# Minibinder variants against the RimO TRAM domain

The target was the TRAM domain of ribosomal protein uS12 methylthiotransferase RimO from Caldicellulosiruptor saccharolyticus.

Target sequence: RKRISKKYEVVIEGRDRNNFYIARSQFEAPEVDGKIIVFSKRKLLPGEFVVVKILDAFEYDLVGEVI

Starting binder sequence: SNLREMLKEAVKEGSMREVVDLMVRIMVEELGMSEEEARRVLKENGIDVDELERQSLSEAERRLFFHRFERIVEDIEEERQ

Modelled complex:
């Protein structure tokens, strides 16, 4: 998929479990239309902007990790 | 391998219990570990089998753990080279 391995700037909406966070694209990026679930080793706050590398994509969701 | 295909399917459509069971089986059967060693290595790398097998994780969460597992296996294979 064209989105895998690409990097996107996203905004953190909140923390989930297992050091996972819910994020969304802050910029117009049609290929990143759904929810992005991200892993981060460091603690992130809602509203924080981070760059995420996309690891996987399926139906309506993307998964990635903060770089 | 058949176990790796089964793992990919469990990540997409199965339970986290199936996912972690297959991770342990791959480490035992393909990497030559004991079950206890496999569980210890996974836990040291953030995959606590005993905790995760009881959780109802989303497909996104299972995919994140799957990619972590792939890195664990890649690191072991590289170290053995």
């Amino acid at each position: 998929r064209k989105r895998i391995s690409k990097k996107y700037e996203v905004v953190i909406e909140g923390r989930d479990r297992n050091n996972f966070y819910i994020a969304r694209s802050q910029f117009e990026a049609p290929e990143v239309d759904g929810k992005i679930i991200v892993f981060s080793k460091r603690k992130l706050l809602p509203g924080e902007f981070v760059v995420v590398k996309i690891l996987d994509a399926f139906e309506y969701d993307l998964v990635g990790e903060v770089i | 391998s058949n176990l790796r295909e089964m793992l990919k399917e469990a990540v997409k459509e199965g339970s986290m219990r199936e996912v972690v069971d297959l991770m342990v089986r791959i480490m035992v059967e393909e990497l030559g570990m004991s079950e206890e060693e496999a569980r210890r290595v996974l836990k040291e790398n953030g995959i606590d089998v005993d905790e995760l097998e009881r959780q109802s994780l989303s497909e996104a969460e299972r995919r994140l753990f799957f990619h972590r597992f792939e890195r664990i296996v890649e690191d072991i294979e590289e170290e053995r080279q």

Every structure and every effect on binding described here was computed, not measured in an experiment.

## Binder helix 5 opposite target F58 and F20

The binder substitution R63S was evaluated for its effect on binding, and the prediction was favorable. In helix 5, R63 had formed a salt bridge with target D56 and rested against target F58. Serine hydrogen-bonded to the same aspartate and kept the aromatic contact. Binder L64 also reached target F39, while binder L57 and A60 lost their packing against target R17 and I37, respectively. The shorter side chain may have let the helix settle differently while still pairing with the acid. This variant became the parent.

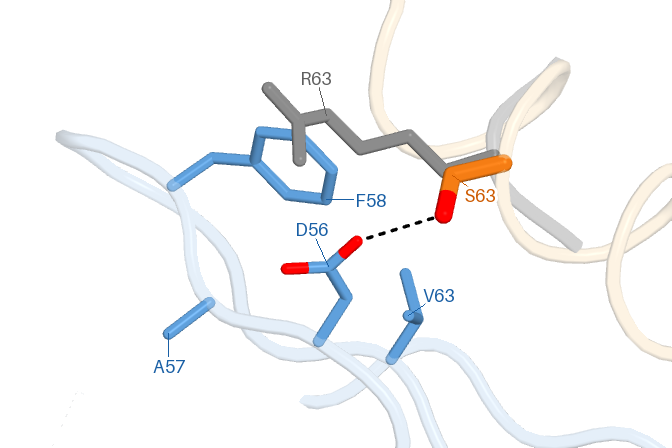
R63S beside target D56, A57, F58 and V63, with the old side chain in gray, the new one in orange and target residues in blue. In every panel, a dashed line is a polar contact in that particular model; the text counts only contacts that most of the models share.

Predicted affinity following E59K was essentially unchanged. Glutamate and lysine both lay against target F58 from this helix 5 position, suggesting that the contact depended little on charge. Binder R71 also came up against target K41, which added packing but brought like charges together. The substitution was not adopted here.

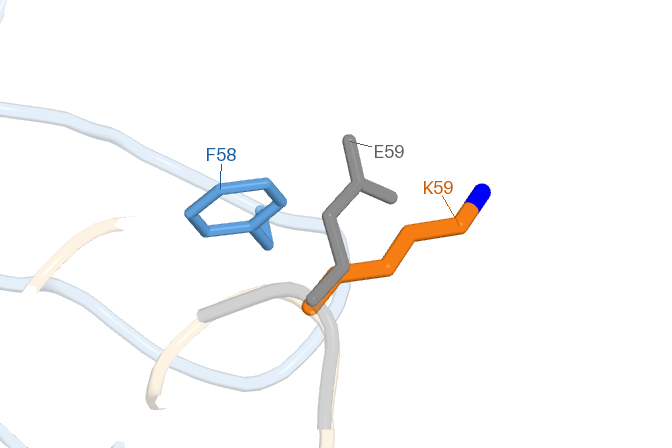
E59K next to target F58.

For E59K+L64Q, the computed call was far worse. Binder L64 had nestled against target F20, I37, V38 and F39, a hydrophobic patch on the strands. The variant could not be placed reliably on the target, so its contacts were unknown. Since E59K alone had been neutral, the likely cause was the polar amide of glutamine facing that nonpolar surface. The parent was kept.

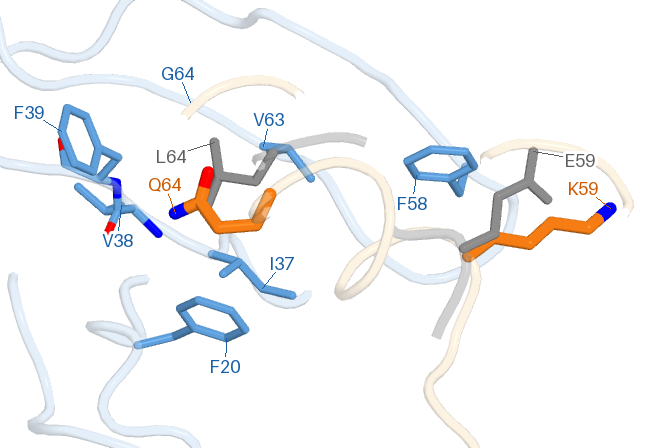
E59K+L64Q with target F20, I37, V38, F39 and F58.

L57Q+S63Y was assessed next, and its predicted effect on binding was unfavorable. Binder L57, in the loop before helix 5, had only grazed target R17 and N18, and glutamine found no lasting partner. Tyrosine at 63 lay against target D56, F58 and V63 but gave up serine's hydrogen bond. Binder Q55 also lost its hydrogen bond to target N18, and new contacts with target N19, F20 and G64 did not compensate. The result fitted a preference for a small residue at 63, although the substitutions were not separated. Neither was retained.

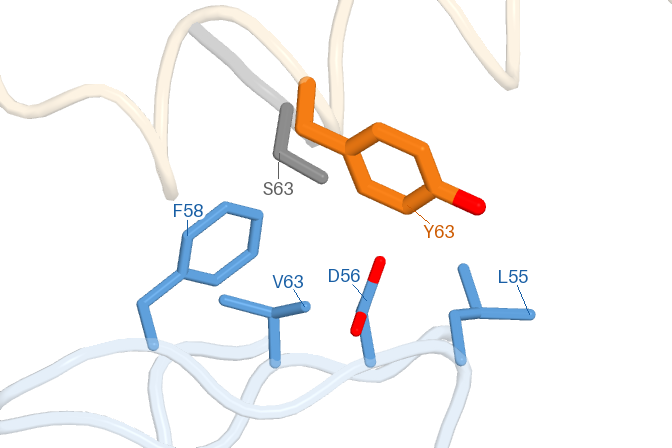
S63Y among target L55, D56, F58 and V63.

Modelled affinity following E61L+L64N turned out far lower. Binder E61 had touched target F20 while sitting near the like-charged target D16, and binder L64 had covered the hydrophobic patch. No dependable binding geometry emerged for the variant. As with glutamine, an amide at 64 was a plausible cause, but E61L may have shared the blame. The parent stayed in place.

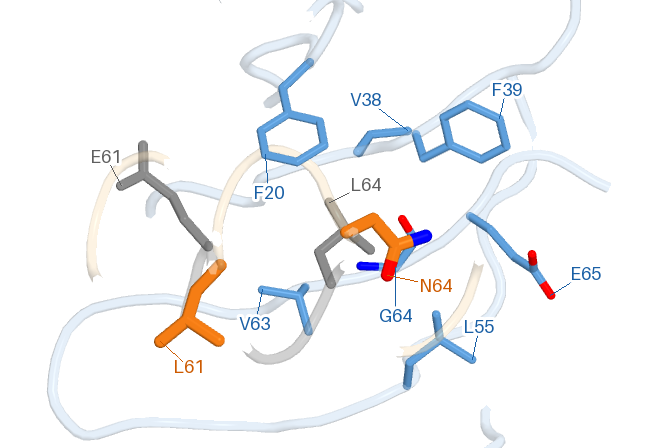
E61L+L64N laid onto the parent's pose, with target F20, V38, F39, L55 and V63.

For A60P, the prediction was no real difference in binding. Proline met target F58 and D61 just as alanine had, though binder L64 slipped away from target F39. Proline is often tolerated near the start of a helix, which may explain why it cost so little here. It was not carried forward.

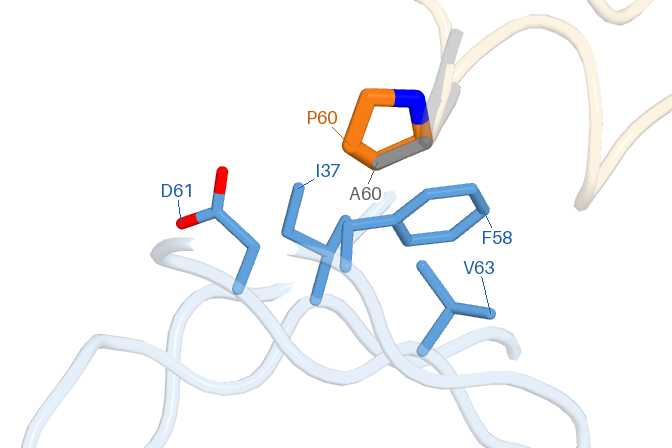
A60P near target I37, F58, D61 and V63.

## Target L55, F39 and the surrounding charges

H67L was evaluated for its effect on binding, and the computed call was strongly unfavorable. Binder H67, further along helix 5, had leaned on target L55. Leucine might have seemed a natural partner for that residue, yet the modelled complex became too uncertain to read. Histidine had hydrogen-bonded to target D56 in the starting design, so its polarity or flat ring may have mattered. The parent kept H67.

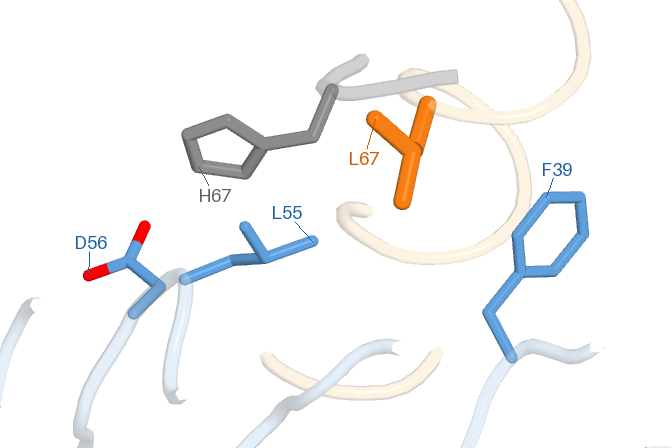
H67L with target F39, L55 and D56.

Expected affinity following H67V was far lower. No trustworthy placement showed what had become of the contact with target L55. Valine is short, branched near the backbone and a poor helix former, but helix-friendly leucine had also fared badly. Loss of the histidine itself was therefore the simpler explanation, and the substitution was dropped.

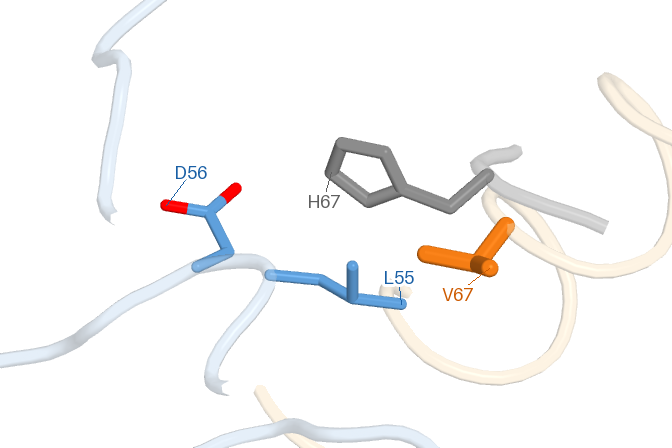
H67V beside target L55 and D56.

For R68V+R71K, the call on predicted binding was better. At binder position 68, valine preserved arginine's contact with target F39, offering a compact nonpolar group to the ring. At 71, a turn further along helix 5, lysine lost arginine's salt bridge and only brushed target E65. A better match at 68 could have outweighed that loss, but the contacts showed no clear gain and neither substitution was tested alone. The pair entered the parent.

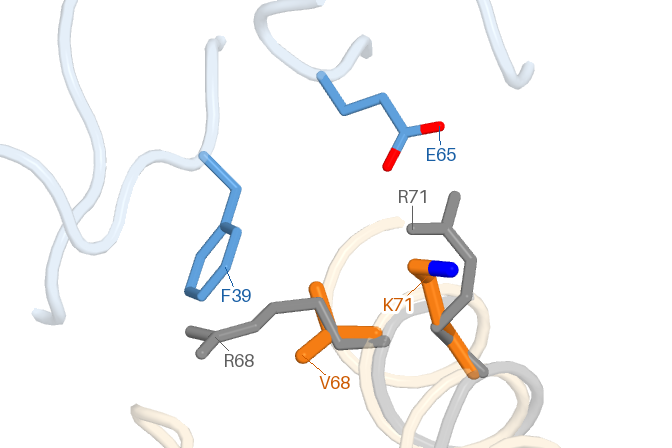
R68V+R71K opposite target F39 and E65.

E61R was examined on this new parent, and its predicted effect was neutral. Binder E61 had formed a salt bridge with target R17 and touched target F20, at the price of lying near target D16. Arginine instead paired with D16 and packed against target I37, but approached the positive target K35. Hydrogen bonds from binder Q55 and S56 to target N18 and R17 also disappeared. One mix of attraction and repulsion seemed to have replaced another, and E61 stayed.

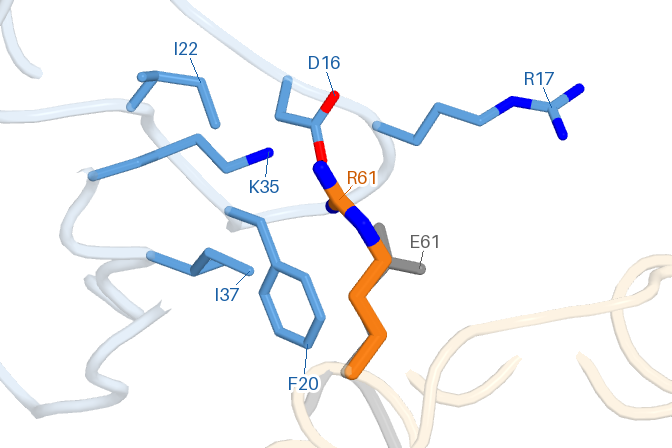
E61R among target D16, R17, F20, K35 and I37.

Computed affinity following E59K+K71R turned out higher. Arginine, restored at binder position 71, lay along target E65 and rebuilt the salt bridge that lysine had lacked. Binder K59 only skimmed target F58, where glutamate had made fuller contact, and binder L64 extended to target G64. Because E59K had been neutral on an earlier parent, the recovered salt bridge was the likelier source of the gain. Both substitutions were carried forward.

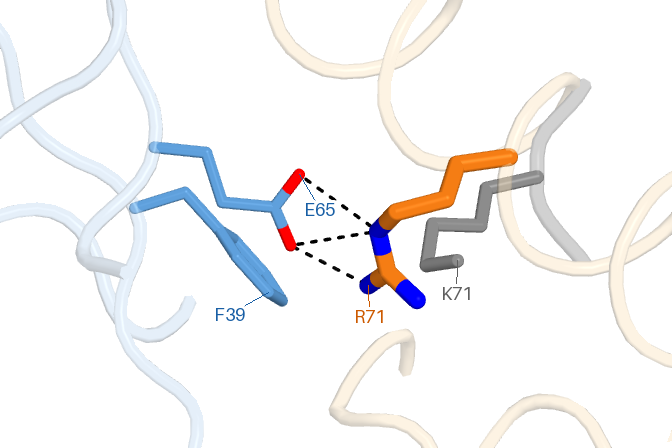
K71R with target F39 and E65.

## The target strands and the binder loop before helix 5

For L64F, the modelled call was far worse. Leucine had fitted against target F20, I37, F39, V63 and G64. Phenylalanine kept the aromatic neighbors but traded the rest for target L55 and E65. Binder G46 lost its backbone hydrogen bond to target N19, and binder R71 lost its packing against target E65. Hydrophobicity alone was apparently insufficient, with the large, rigid ring fitting less well than leucine. L64 was retained.

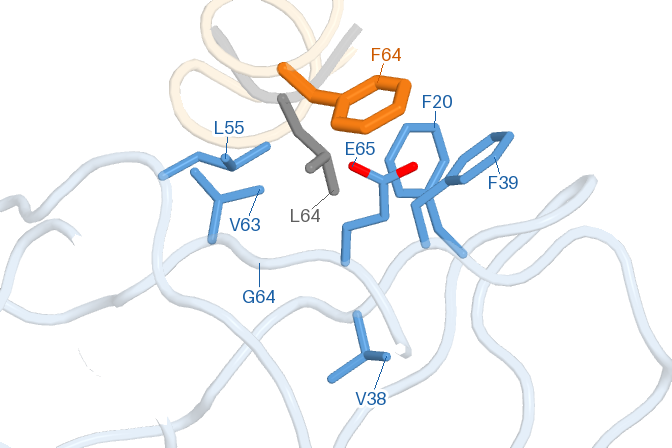
L64F against target F20, F39, L55, V63, G64 and E65.

S56N+A60S was evaluated for its effect on binding, and the prediction was neutral. In the binder loop, asparagine at 56 maintained the backbone hydrogen bond to target R17. Serine at 60 stayed against target F58 and added packing and a hydrogen bond with target D61, while binder F65 reached target F39. The new bond may merely have repaid the cost of taking polar groups out of water. The parent was unchanged.

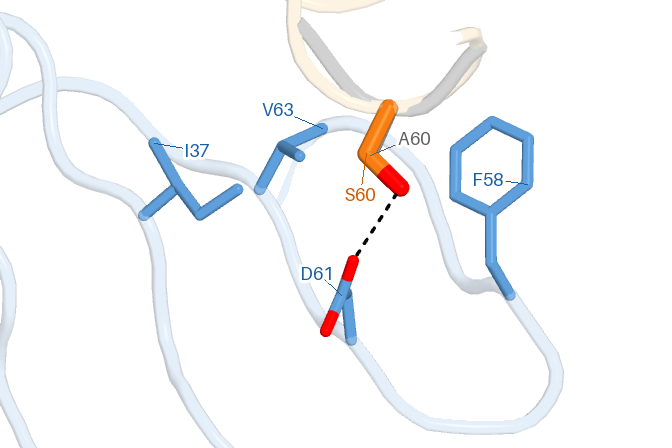
A60S near target I37, F58, D61 and V63.

Predicted affinity following E44W+L64F was much lower. Binder E44, in helix 3, had made only glancing contact with target K41, and tryptophan engaged nothing consistently. This time phenylalanine retained leucine's partners except target G64, but binder G46, Q55 and S56 lost their hydrogen bonds to target N19, N18 and R17, respectively. L64F alone had caused a large drop, so it probably sufficed here too. Both substitutions were discarded.

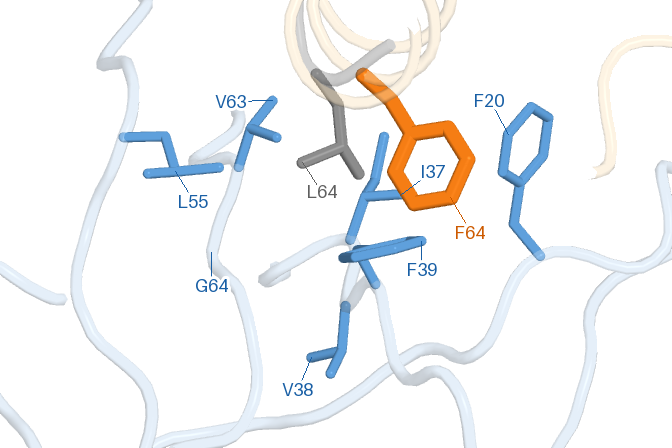
L64F with target F20, I37, F39, V63 and G64.

## Target F20 and the neighboring D16 to N19 segment

For F65M, the call on computed binding was better. In helix 5, phenylalanine had touched target N18 and F20, whereas methionine contacted only F20. The contacts alone did not explain the gain, though a flexible, sulfur-containing chain may have sat more comfortably against that ring. This variant became the parent.

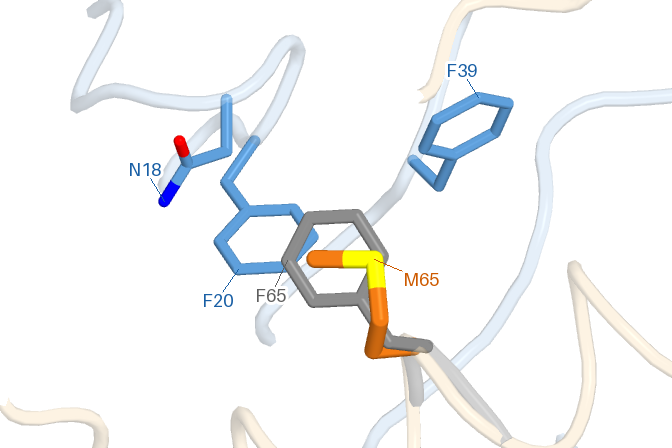
F65M beside target N18, F20 and F39.

E61L was assessed alone, and its predicted effect on binding was unfavorable. Leucine kept the contact with target F20 and removed the repulsion from target D16, but sacrificed the salt bridge to target R17. That arginine also lost its contacts with binder Q55 and S56, and binder S63 no longer packed against target D56. A new hydrogen bond from binder E51 to target N18 did not make up the difference. Given the neutral E61R result, position 61 appeared to benefit from a salt bridge of either polarity. The parent kept glutamate.

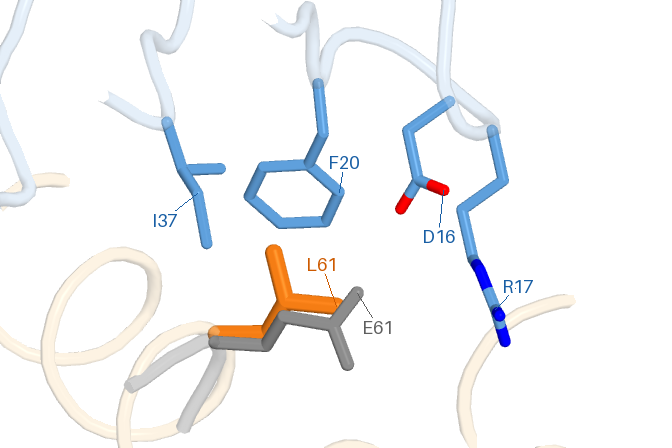
E61L among target D16, R17, F20 and I37.

Modelled affinity following S56M+E61R turned out far lower. Methionine at 56 lost serine's backbone hydrogen bond to target R17 and made no stable contact. Arginine at 61 again exchanged target R17 and F20 for D16 and I37, close to target K35. Binder Q55 switched its hydrogen bond from target N18 to R17, while binder G46 and L52 let go of target N19 and N18. E61R had been neutral on an earlier parent, pointing to S56M or the combination as the cause of this wider loosening. Neither was adopted.

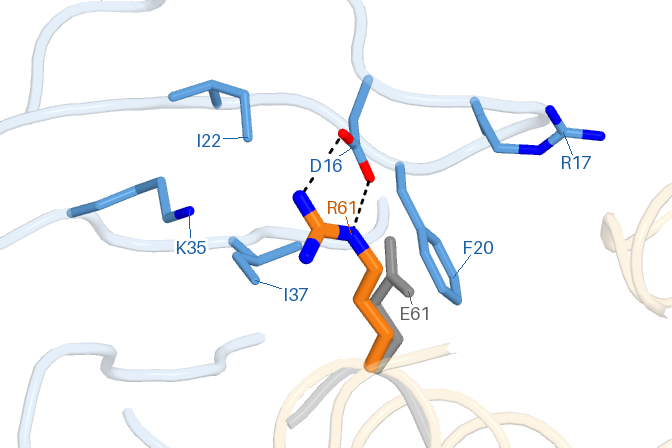
E61R with target D16, R17, F20, I22, K35 and I37.

For L64Y+M65T, the prediction was worse binding. Tyrosine covered most of leucine's patch but missed target G64, and threonine scarcely reached target F20, where methionine had packed. Binder G46 and Q55 lost their contacts along target R17 to N19. Further along the helix, binder R71 met target F39 and K41, and binder D75 formed a salt bridge with that lysine. Excess bulk at 64, reduced reach at 65 or both could have outweighed these gains. The parent was kept.

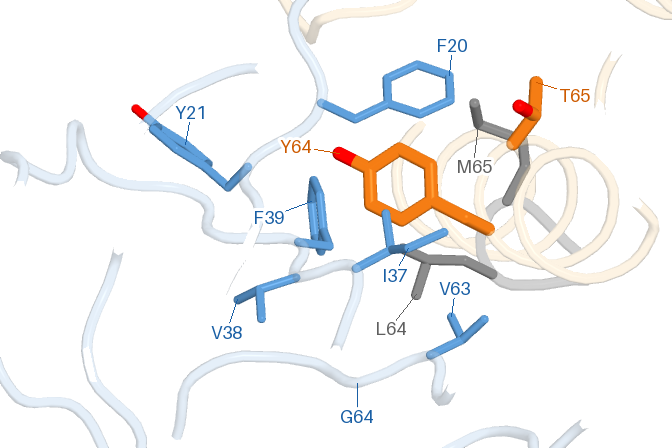
L64Y+M65T against target F20, I37, V38, F39, V63 and G64.

## The interface as a whole

The best design was the parent established by F65M. It differed from the start by E59K+R63S+F65M+R68V and was predicted to bind far better.

Final binder sequence: SNLREMLKEAVKEGSMREVVDLMVRIMVEELGMSEEEARRVLKENGIDVDELERQSLSKAERSLMFHVFERIVEDIEEERQ

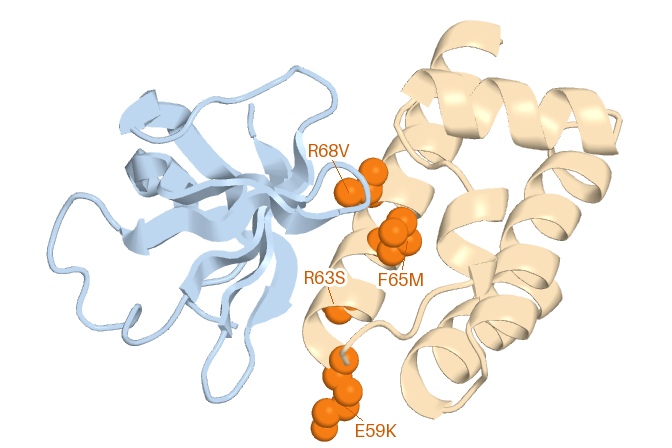
The final complex, with the target in pale blue, the binder in pale orange and side chains that differ from the start as orange spheres.

The predictions favored an interface carried by binder helix 5, with leucine at 64 seated on target F20, I37, V38, F39, V63 and G64, and histidine at 67 against target L55 and D56. Around these, they favored a small hydrogen-bonding serine at 63 for target D56 and methionine at 65 for target F20. Valine at 68 on target F39 and arginine at 71 paired with target E65 were supported only by combined substitutions. Binder position 61 did best with a side chain able to form a salt bridge, while 59 and 60 tolerated the replacements tried.

The predictions argued against amides or aromatic rings at binder position 64, aliphatic replacements for H67, leucine at 61 and, less certainly, bulk at 63. They also tended to favor preserving the hydrogen bonds from binder G46, Q55 and S56 to target N19, N18 and R17. Losses there accompanied several weaker variants, although E61R alone gave up some of these bonds with little predicted cost.